# Fitting a minibinder to a Mesorhizobium DUF6841 protein

The site on this DUF6841 domain-containing protein from Mesorhizobium mixes aromatic and methionine side chains with lysines, glutamates and glutamines. A binder must cover the oily surfaces without stranding polar groups away from water. Here a 69-residue minibinder meets the site with its third helix and an extended C-terminal tail.

Target sequence: MVARADVRKFFKAYEKVYNDAIADTVDPNDVADMYSAGFVSVTPAAVMVGENGQQLKAIMKKGFEAYRALGSKRMTCKDVSVTPIDQDHCVAEVSWSGDYERKDGSPVTIDFAINYLVEKRDGKLKVFGWISGDEQAEFRKHGLL

Starting binder: SLEELIAEAEDHKPGLPGYEEAAELVEEALEEAEEDGAPEAEVARLRQLLKDFRAIARWLRVNPIPTFH

Predicted starting complex, target first:
Amino acid sequence: MVARADVRKFFKAYEKVYNDAIADTVDPNDVADMYSAGFVSVTPAAVMVGENGQQLKAIMKKGFEAYRALGSKRMTCKDVSVTPIDQDHCVAEVSWSGDYERKDGSPVTIDFAINYLVEKRDGKLKVFGWISGDEQAEFRKHGLL
Amino acid sequence: SLEELIAEAEDHKPGLPGYEEAAELVEEALEEAEEDGAPEAEVARLRQLLKDFRAIARWLRVNPIPTFH
Repeated sequence: MVARADVRKFFKAYEKVYNDAIADTVDPNDVADMYSAGFVSVTPAAVMVGENGQQLKAIMKKGFEAYRALGSKRMTCKDVSVTPIDQDHCVAEVSWSGDYERKDGSPVTIDFAINYLVEKRDGKLKVFGWISGDEQAEFRKHGLL
Repeated sequence: SLEELIAEAEDHKPGLPGYEEAAELVEEALEEAEEDGAPEAEVARLRQLLKDFRAIARWLRVNPIPTFH
């Protein structure tokens, strides 16, 4: 059974990986280690399927560059709500609080939640999918785009 | 060579046009390798590279900022 405490620890590590990445001090292997061999991203715009290799490396590099340019300063994992599926799978609803700085220097905090598909494979937790809202619309609403 | 194609793709400027152009170059290289009877391992690597570049290009076309959150 995937334990709630282990999932919470995993998303605290996930938070650290994000914050290291926007500070441009992350080991790319630490990013790759958070994800399964294959994954799905679901947004209002599309369902995107990717593989943990050259695809993930390129997508994450571009993503963190974009978040830095947007003004991302800190991401905080506020809460993790776990819904078990079976012994090796769960859904984790993670409540994030993102701190950003607009181009004029004014700060803004955006609270949002993302549902992650989490597997336990070879004794390790990995994300193999996520469902998120329209992030670009949120960024525009708050004057970041 | 495969190494040259990878290096060229990685040297492309950030964004969609670089990966679309790189995918076209890989597709041409794959067709040539198949016609020339290149080793199966080389053909497989070119197929994976083409798949990768197309996926990255599609990803950037739809989500300029990937949803990591």

All structures and binding effects described here are computed predictions, and none is a measurement. Each mutant is made from the best design so far and compared with it, and replacements carry forward only when they improve on it. Replacements always refer to the binder.

## The tail, helix 3 and the first loop

Mutant 1 combines p.Thr67Asn and p.Phe68Ile in the tail. Thr67 lies against target Trp130 and Glu135, with a backbone hydrogen bond to Trp130. Phe68 touches target Tyr14, Tyr18, Tyr35, Met60 and Phe64. Does predicted binding go up, go down or stay flat?

Result: Up, and both replacements carry forward. Asn67 keeps the backbone bond and adds hydrogen bonds to target Trp130 and Ser132. Ile68 settles against target Ile59, Met60, Gly63, Phe64 and Tyr67. Better polar pairing or a better hydrophobic fit could be responsible, and their shares cannot be separated.

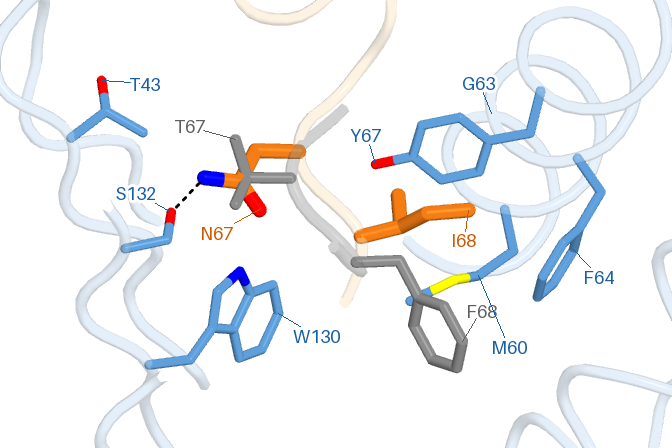
Replacements p.Thr67Asn and p.Phe68Ile with target Met60, Phe64, Tyr67, Trp130 and Ser132, showing old side chains in gray, new ones in orange and target residues in blue. Each close-up shows one of several predicted models, with close polar atoms joined by dashes; some don't hold up in repeat predictions, and the text doesn't count them.

Mutant 2 carries p.Arg58Asp in helix 3, where the arginine rests on target Met48. Does predicted binding drop?

Result: Yes, it drops. Asp58 only grazes Met48. Arginine's long hydrocarbon stem probably covers the methionine in a way that a short carboxylate side chain cannot.

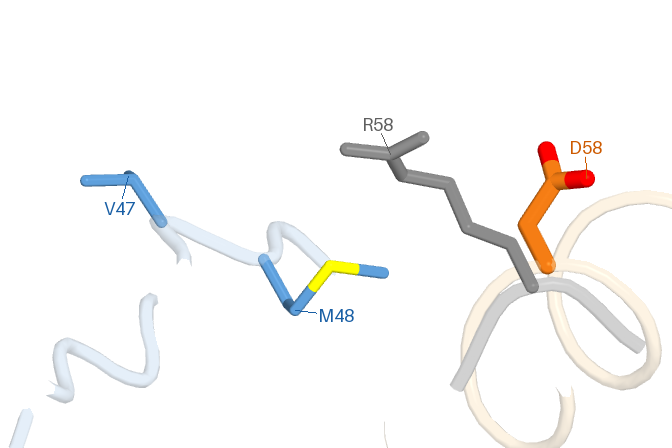
Replacement p.Arg58Asp with target Val47 and Met48.

Mutant 3 carries p.His12Ser in the loop after helix 1, where the histidine just brushes target Lys62. Does this raise, lower or preserve predicted binding?

Result: It roughly preserves it. Ser12 makes a backbone hydrogen bond to Lys62, while a few contacts elsewhere lapse. The ring seems to contribute little in this design.

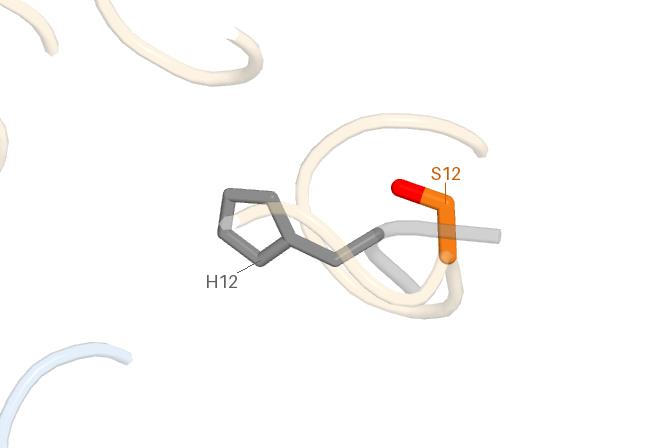
Replacement p.His12Ser, with the old binder laid onto the new pose and no target residue near enough to draw.

## Helix 3 and the tail

Mutant 4 carries p.Pro64Phe, early in the tail, where the proline lightly touches target Gln136. Is it predicted to be a stronger binder, a weaker binder or unchanged?

Result: A much weaker binder, with no reliable placement on the target. So slight a contact cannot explain the loss. Proline restricts the backbone and may steer the tail toward its site.

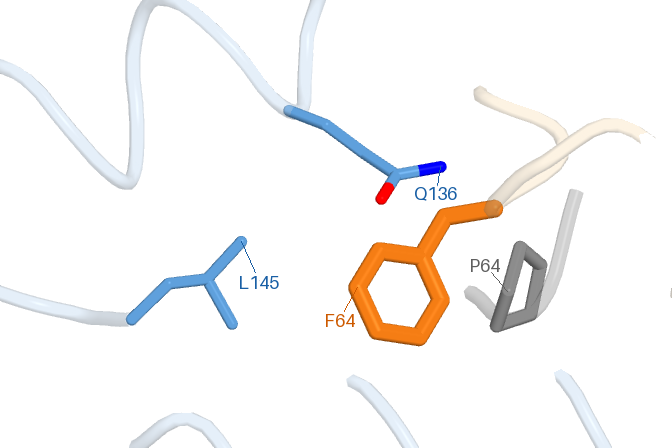
Replacement p.Pro64Phe, laid onto the earlier design's pose, with target Gln136 and Leu145.

Mutant 5 carries p.Asp52Glu in helix 3. Asp52 nestles against target Gln54 and Gln55, hydrogen-bonds to Gln55, and sits near the like charge of target Glu51. Up, down or flat for predicted binding?

Result: Sharply down, and the bound arrangement becomes uncertain. The charge is unchanged, so length may matter: an extra methylene could spoil the Gln55 bond or push the carboxylate toward Glu51.

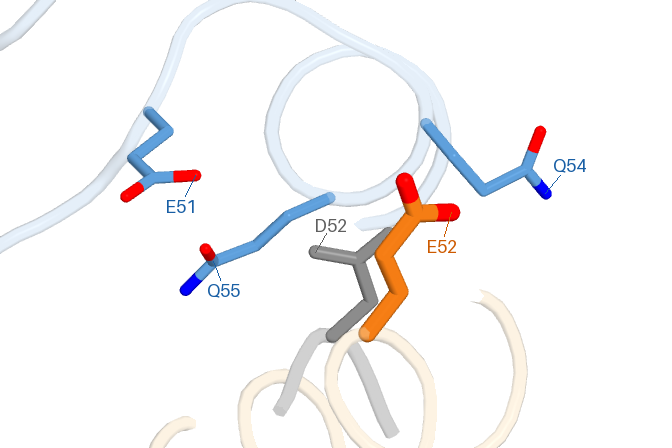
Replacement p.Asp52Glu with target Glu51, Gln54 and Gln55.

Mutant 6 carries p.Asn67Gln. The tail's asparagine touches target Thr43 and hydrogen-bonds to target Trp130 and Ser132. Is binding expected to drop?

Result: No, it holds about steady, so Asn67 stays. Gln67 keeps the Ser132 bond and the backbone bond to Trp130, trading the other Trp130 bond for one to the backbone of target Gly133. Either amide apparently finds partners here.

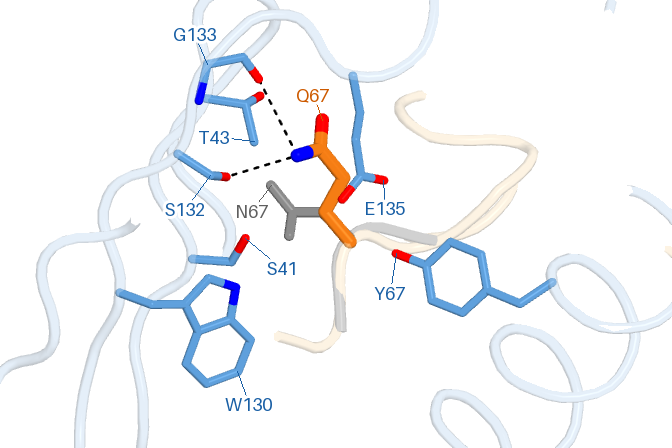
Replacement p.Asn67Gln with target Thr43, Trp130, Ser132, Gly133 and Glu135.

Mutant 7 combines p.His12Glu, p.Asp52Asn and p.Ala55Gly. His12 skims target Lys62, Asp52 hydrogen-bonds to target Gln55 near Glu51, and Ala55 in helix 3 leans on that same glutamine. Is predicted binding raised, lowered or preserved?

Result: Greatly lowered, with no dependable model of the complex. Glycine removes a packing methyl group and can loosen a helix, while asparagine changes the hydrogen-bonding options at position 52. No single replacement can be blamed.

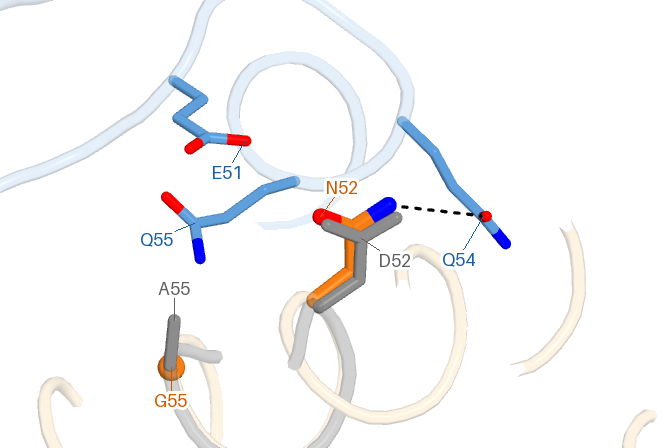
Replacements p.Asp52Asn and p.Ala55Gly with target Glu51, Gln54 and Gln55.

Mutant 8 carries p.Asn63Phe at the base of the tail, where the asparagine makes glancing contact with target Thr43, Met48 and Gln136. Which prediction fits: stronger binder, weaker binder or no change?

Result: A far weaker binder, lacking a trustworthy bound position. The old contacts explain little. A bulky ring may not fit, or asparagine may favor the bend out of the helix.

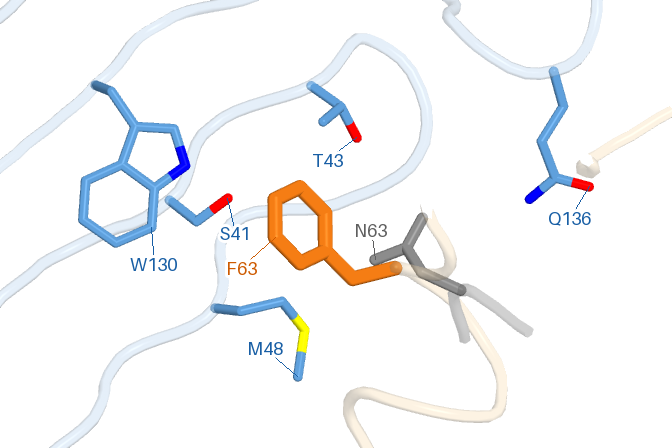
Replacement p.Asn63Phe, laid onto the earlier design's pose, with target Thr43, Met48 and Gln136.

Mutant 9 carries p.Gln48Arg in helix 3, where the glutamine hydrogen-bonds to target Glu51. Does modelled binding move up, move down or stay flat?

Result: Essentially flat. Despite its opposite charge, Arg48 forms no lasting contact with Glu51 or any other target residue. The original bond is probably exposed to water and worth little.

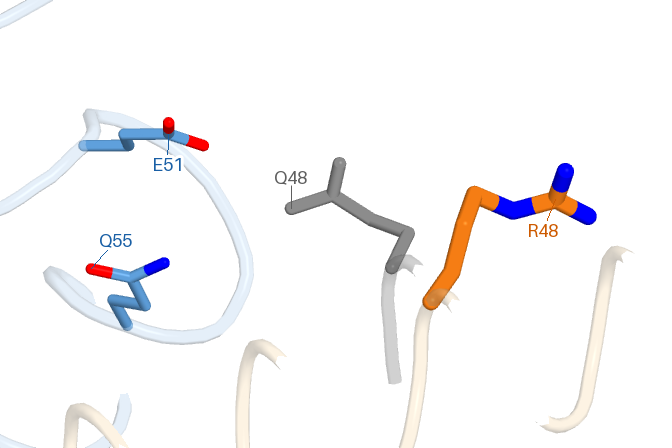
Replacement p.Gln48Arg with target Glu51 and Gln55.

## The first loop and the C-terminus

Mutant 10 carries p.Gly15Asp in the first loop, where the glycine has no consistent contact with the target. Does predicted binding drop?

Result: No, it climbs, and Asp15 carries forward. It touches target Lys62 only faintly, but binder Glu10 now meets target Gln54, and binder His12 meets target Lys57 and Ala58. Reduced flexibility or attraction to nearby lysines may draw the loop in.

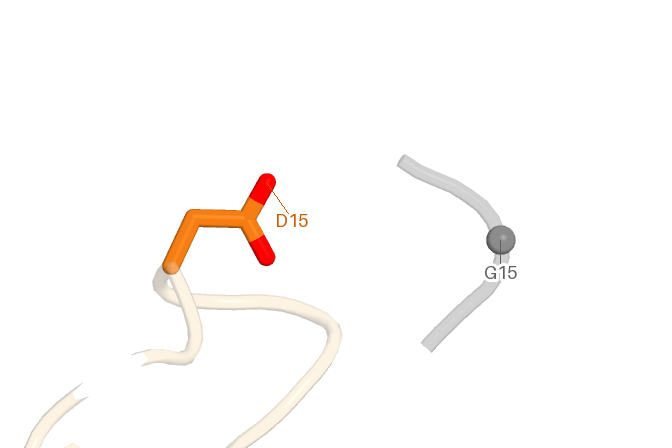
Replacement p.Gly15Asp, with the old binder laid onto the new pose and no target residue within drawing range.

Mutant 11 carries p.His69Val at the C-terminus. The histidine hydrogen-bonds to target Tyr18, Tyr67 and Glu135, and lies among target Met75, Phe112 and Ile114. Its backbone bonds to target Tyr14 and Tyr116. Does the replacement raise, lower or preserve expected binding?

Result: It more or less preserves it, so His69 remains. Val69 loses the side-chain hydrogen bonds, keeps the backbone ones, and fits against target Tyr67, Trp96, Phe112 and Ile114. Hydrophobic burial plausibly offsets the lost polar pairing.

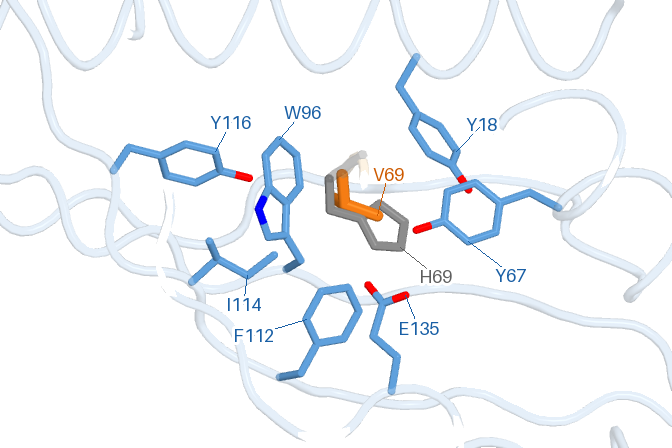
Replacement p.His69Val with target Tyr18, Tyr67, Trp96, Phe112 and Ile114.

Mutant 12 combines p.His12Ser, p.Glu21Arg and p.His69Val. His12 now hydrogen-bonds to target Gln54 and lies along target Lys57, Ala58 and Lys61. Glu21 in helix 2 has no steady partner on the target, and His69 occupies the aromatic pocket just described. Is the prediction a stronger binder, a weaker binder or no change?

Result: A stronger binder, and all three replacements carry forward. The Ser12 backbone bonds to target Lys61 and Lys62, and that of binder Lys13 also reaches Lys62. Val69 contacts the pocket broadly, including target Tyr18 and Met75, while Arg21 stays clear of the target. Ser12 and Val69 are each neutral alone, though Ser12 is tested alone only in an earlier design. The gain may come from the combination or indirectly from Arg21.

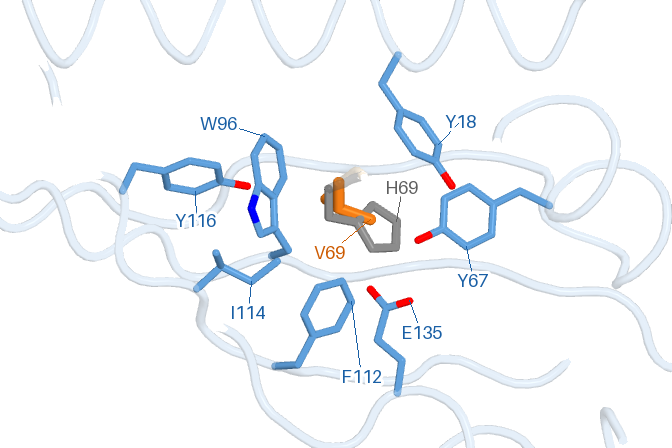
Replacement p.His69Val with target Tyr18, Trp96, Phe112, Ile114 and Tyr116.

## From the end of helix 3 into the tail

Mutant 13 carries p.Pro64Gln, where the proline still makes only slight contact with target Gln136. Is predicted binding up, down or flat?

Result: Far down. Gln64 brushes Gln136 much as proline does, while binder Ser12 loses its hold on target Ala58 and Lys62. With both an aromatic and a polar substitute faring badly, proline's backbone constraint is the likely asset.

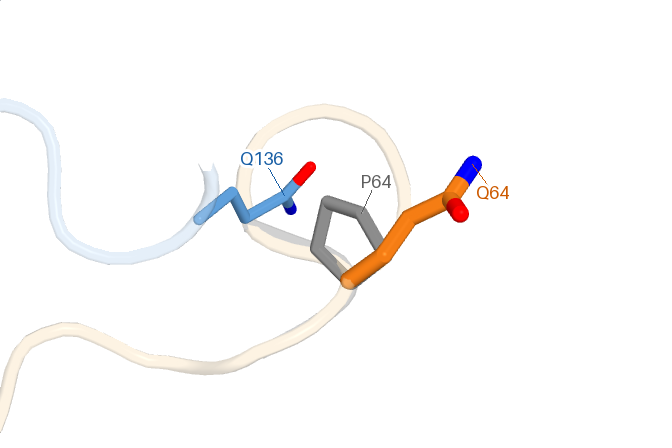
Replacement p.Pro64Gln with target Gln136.

Mutant 14 carries p.Leu60Ser in helix 3, where the leucine lies against target Lys62. Does computed binding drop?

Result: Yes, steeply. Ser60 hardly reaches Lys62, and the backbone bonds from binder Ser12 and Lys13 to that lysine disappear. Leucine probably cushions the lysine's hydrocarbon stem, positioning it for the loop.

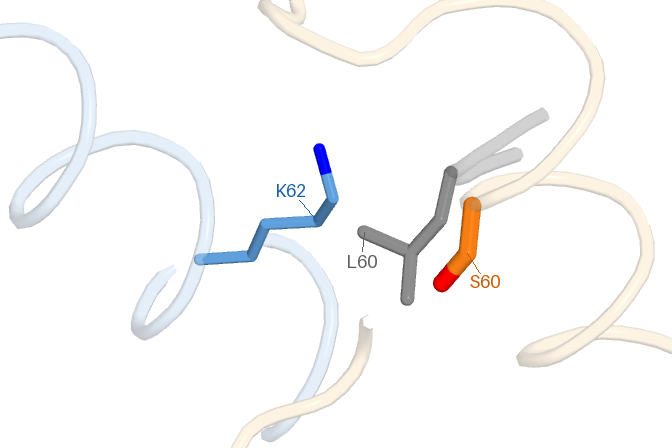
Replacement p.Leu60Ser with target Lys62.

Mutant 15 combines p.Asn67Lys and p.Ile68Tyr. Asn67 touches target Thr43 and Glu135, with a backbone bond to target Trp130. Ile68 sits against target Met60, Gly63, Phe64 and Tyr67. Does the pair raise, lower or preserve predicted binding?

Result: It lowers it greatly. Neither new residue keeps a stable contact with the target. A long charged side chain, a bulky phenol or both may dislodge this stretch of tail.

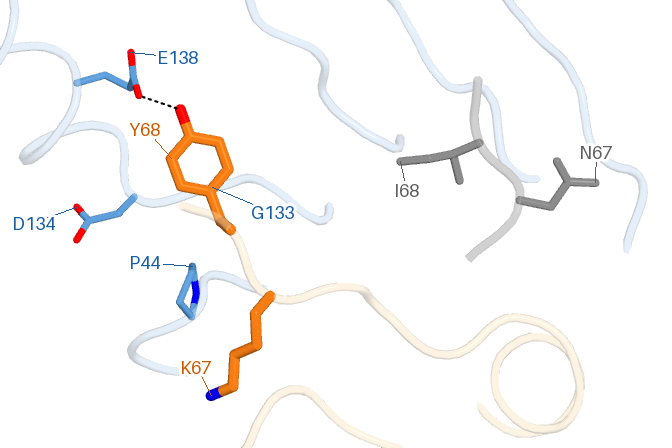
Replacements p.Asn67Lys and p.Ile68Tyr, with the old binder laid onto the new pose, beside target Pro44, Gly133, Asp134 and Glu138.

Mutant 16 carries p.Pro66Gly. This tail proline rests on target Gly63 and Ala66 and makes a backbone hydrogen bond to target Tyr67. Is it modelled as a stronger binder, a weaker binder or no different?

Result: A stronger binder, and Gly66 carries forward. Glycine itself only skims the surface, but binder Asn67 gains a hydrogen bond to target Ser41 and a backbone bond to target Glu135. A freer backbone may let this neighbor align with its partners.

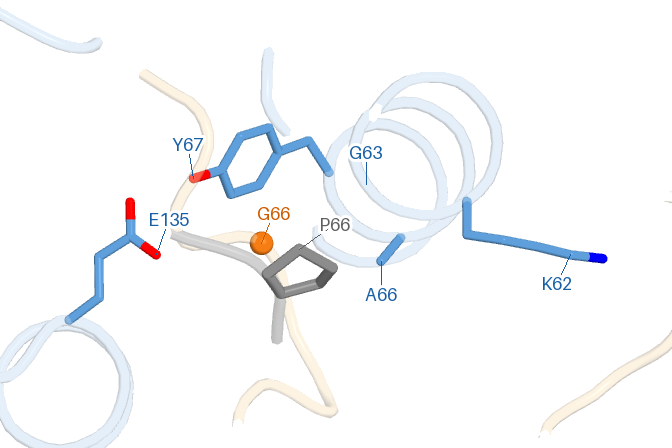
Replacement p.Pro66Gly with target Gly63, Ala66, Tyr67 and Glu135.

Mutant 17 combines p.Glu10Phe, p.Asn63Gln and p.Asn67His. Glu10 in helix 1 makes backbone bonds to target Gln54 and Lys57, and Asn63 grazes target Met48. Asn67 hydrogen-bonds to target Ser41 and Ser132, and through its backbone to target Tyr67, Trp130 and Glu135. Up, down or flat in predicted binding?

Result: Down by a wide margin. Phe10 loses steady contact, and Gln63 touches the target only lightly. His67 meets target Thr43 but retains just the backbone bond to Trp130. Lost hydrogen bonds at both ends of the binder are a likely cause, though no replacement is isolated.

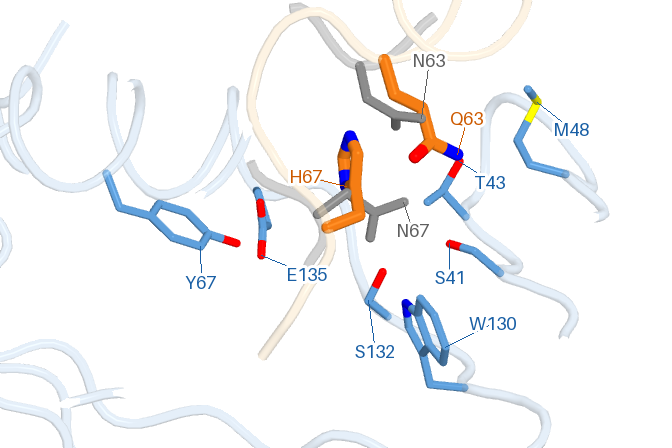
Replacements p.Asn63Gln and p.Asn67His with target Ser41, Thr43, Met48, Trp130 and Ser132.

Mutant 18 combines p.Arg58Lys, p.Pro64Gly and p.Ile68Arg. Arg58 covers target Met48, Pro64 rests against target Gln136, and Ile68 contacts target Met60, Gly63, Phe64 and Tyr67. Does expected binding drop?

Result: Yes, severely, and no convincing bound arrangement emerges. Losing Pro64 fits the earlier losses there, and arginine at position 68 would bring a charge to an oily patch. The effect of Lys58 cannot be separated from these.

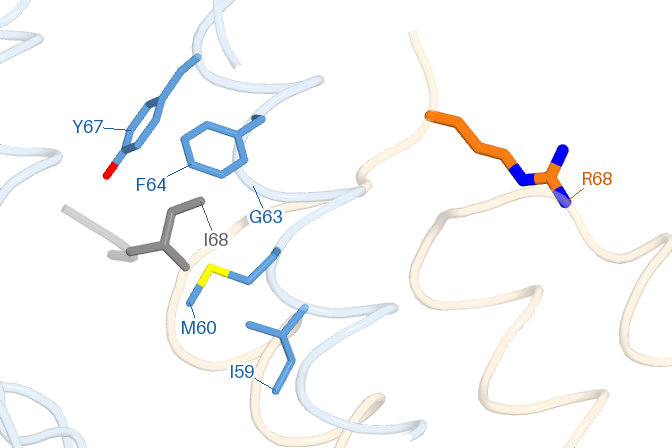
Replacement p.Ile68Arg, laid onto the earlier design's pose, with target Ile59, Met60, Phe64 and Tyr67.

Mutant 19 carries p.Gly66Val, where the glycine lightly touches target Gly63, Ala66, Tyr67 and Glu135. Is predicted binding raised, lowered or preserved?

Result: Lowered. Val66 presses more firmly on Gly63, Ala66 and Tyr67, but binder Asn67 loses its backbone bond to target Tyr67. Like proline, branched valine restricts the backbone, which apparently costs more than the added packing returns.

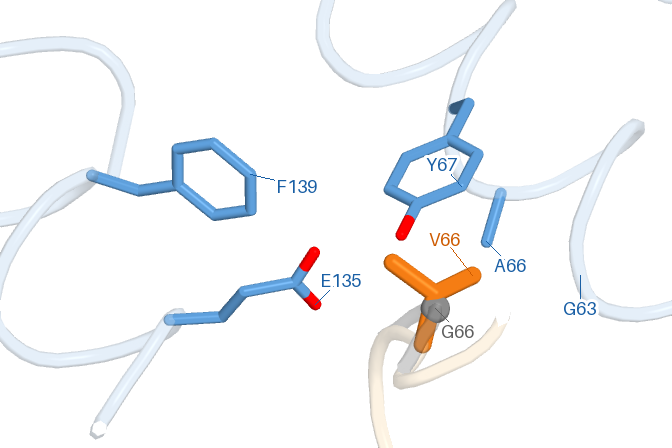
Replacement p.Gly66Val with target Gly63, Ala66, Tyr67 and Glu135.

## The whole interface

The best design overall is mutant 16, carrying p.His12Ser, p.Gly15Asp, p.Glu21Arg, p.Pro66Gly, p.Thr67Asn, p.Phe68Ile and p.His69Val. It is predicted to bind far better than the starting design, with a confidently modelled interface.

Final binder: SLEELIAEAEDSKPDLPGYERAAELVEEALEEAEEDGAPEAEVARLRQLLKDFRAIARWLRVNPIGNIV

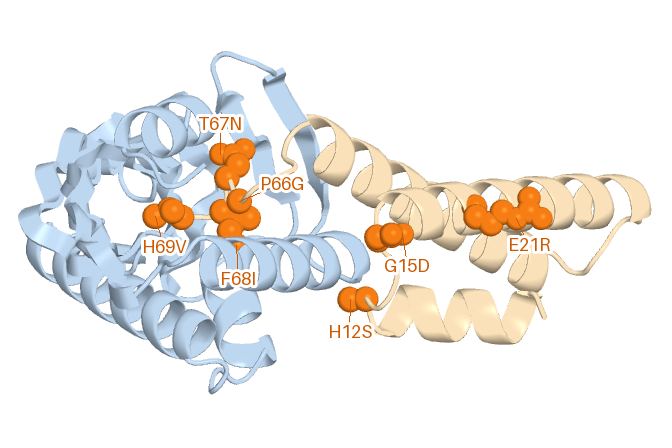
The whole final complex, with the target in pale blue, the binder in pale orange and side chains that differ from the start as orange spheres.

In the binder's tail, the predictions favor rigid proline at 64 and flexible glycine at 66, followed by an amide at 67 that can bond to target Ser132 and its neighbors. Isoleucine at 68 suits the patch around target Met60 and Phe64. Valine or histidine at 69 can fill the pocket by target Phe112 and Ile114, with backbone bonds to target Tyr14 and Tyr116.

In helix 3, they favor short Asp52 beside target Gln55, long Arg58 over target Met48 and hydrophobic Leu60 against target Lys62. Binder Trp59, never varied, covers target Met48 and Ile59. The first loop, with Ser12 and Asp15, offers its backbone to target Lys61 and Lys62.

The predictions argue against replacing binder Pro64, lengthening Asp52, shortening Arg58 or Leu60 to small polar residues, and placing phenylalanine at 63 or valine at 66. Charged or aromatic replacements at 67 and 68 also look unfavorable, though that evidence comes only from combined mutants.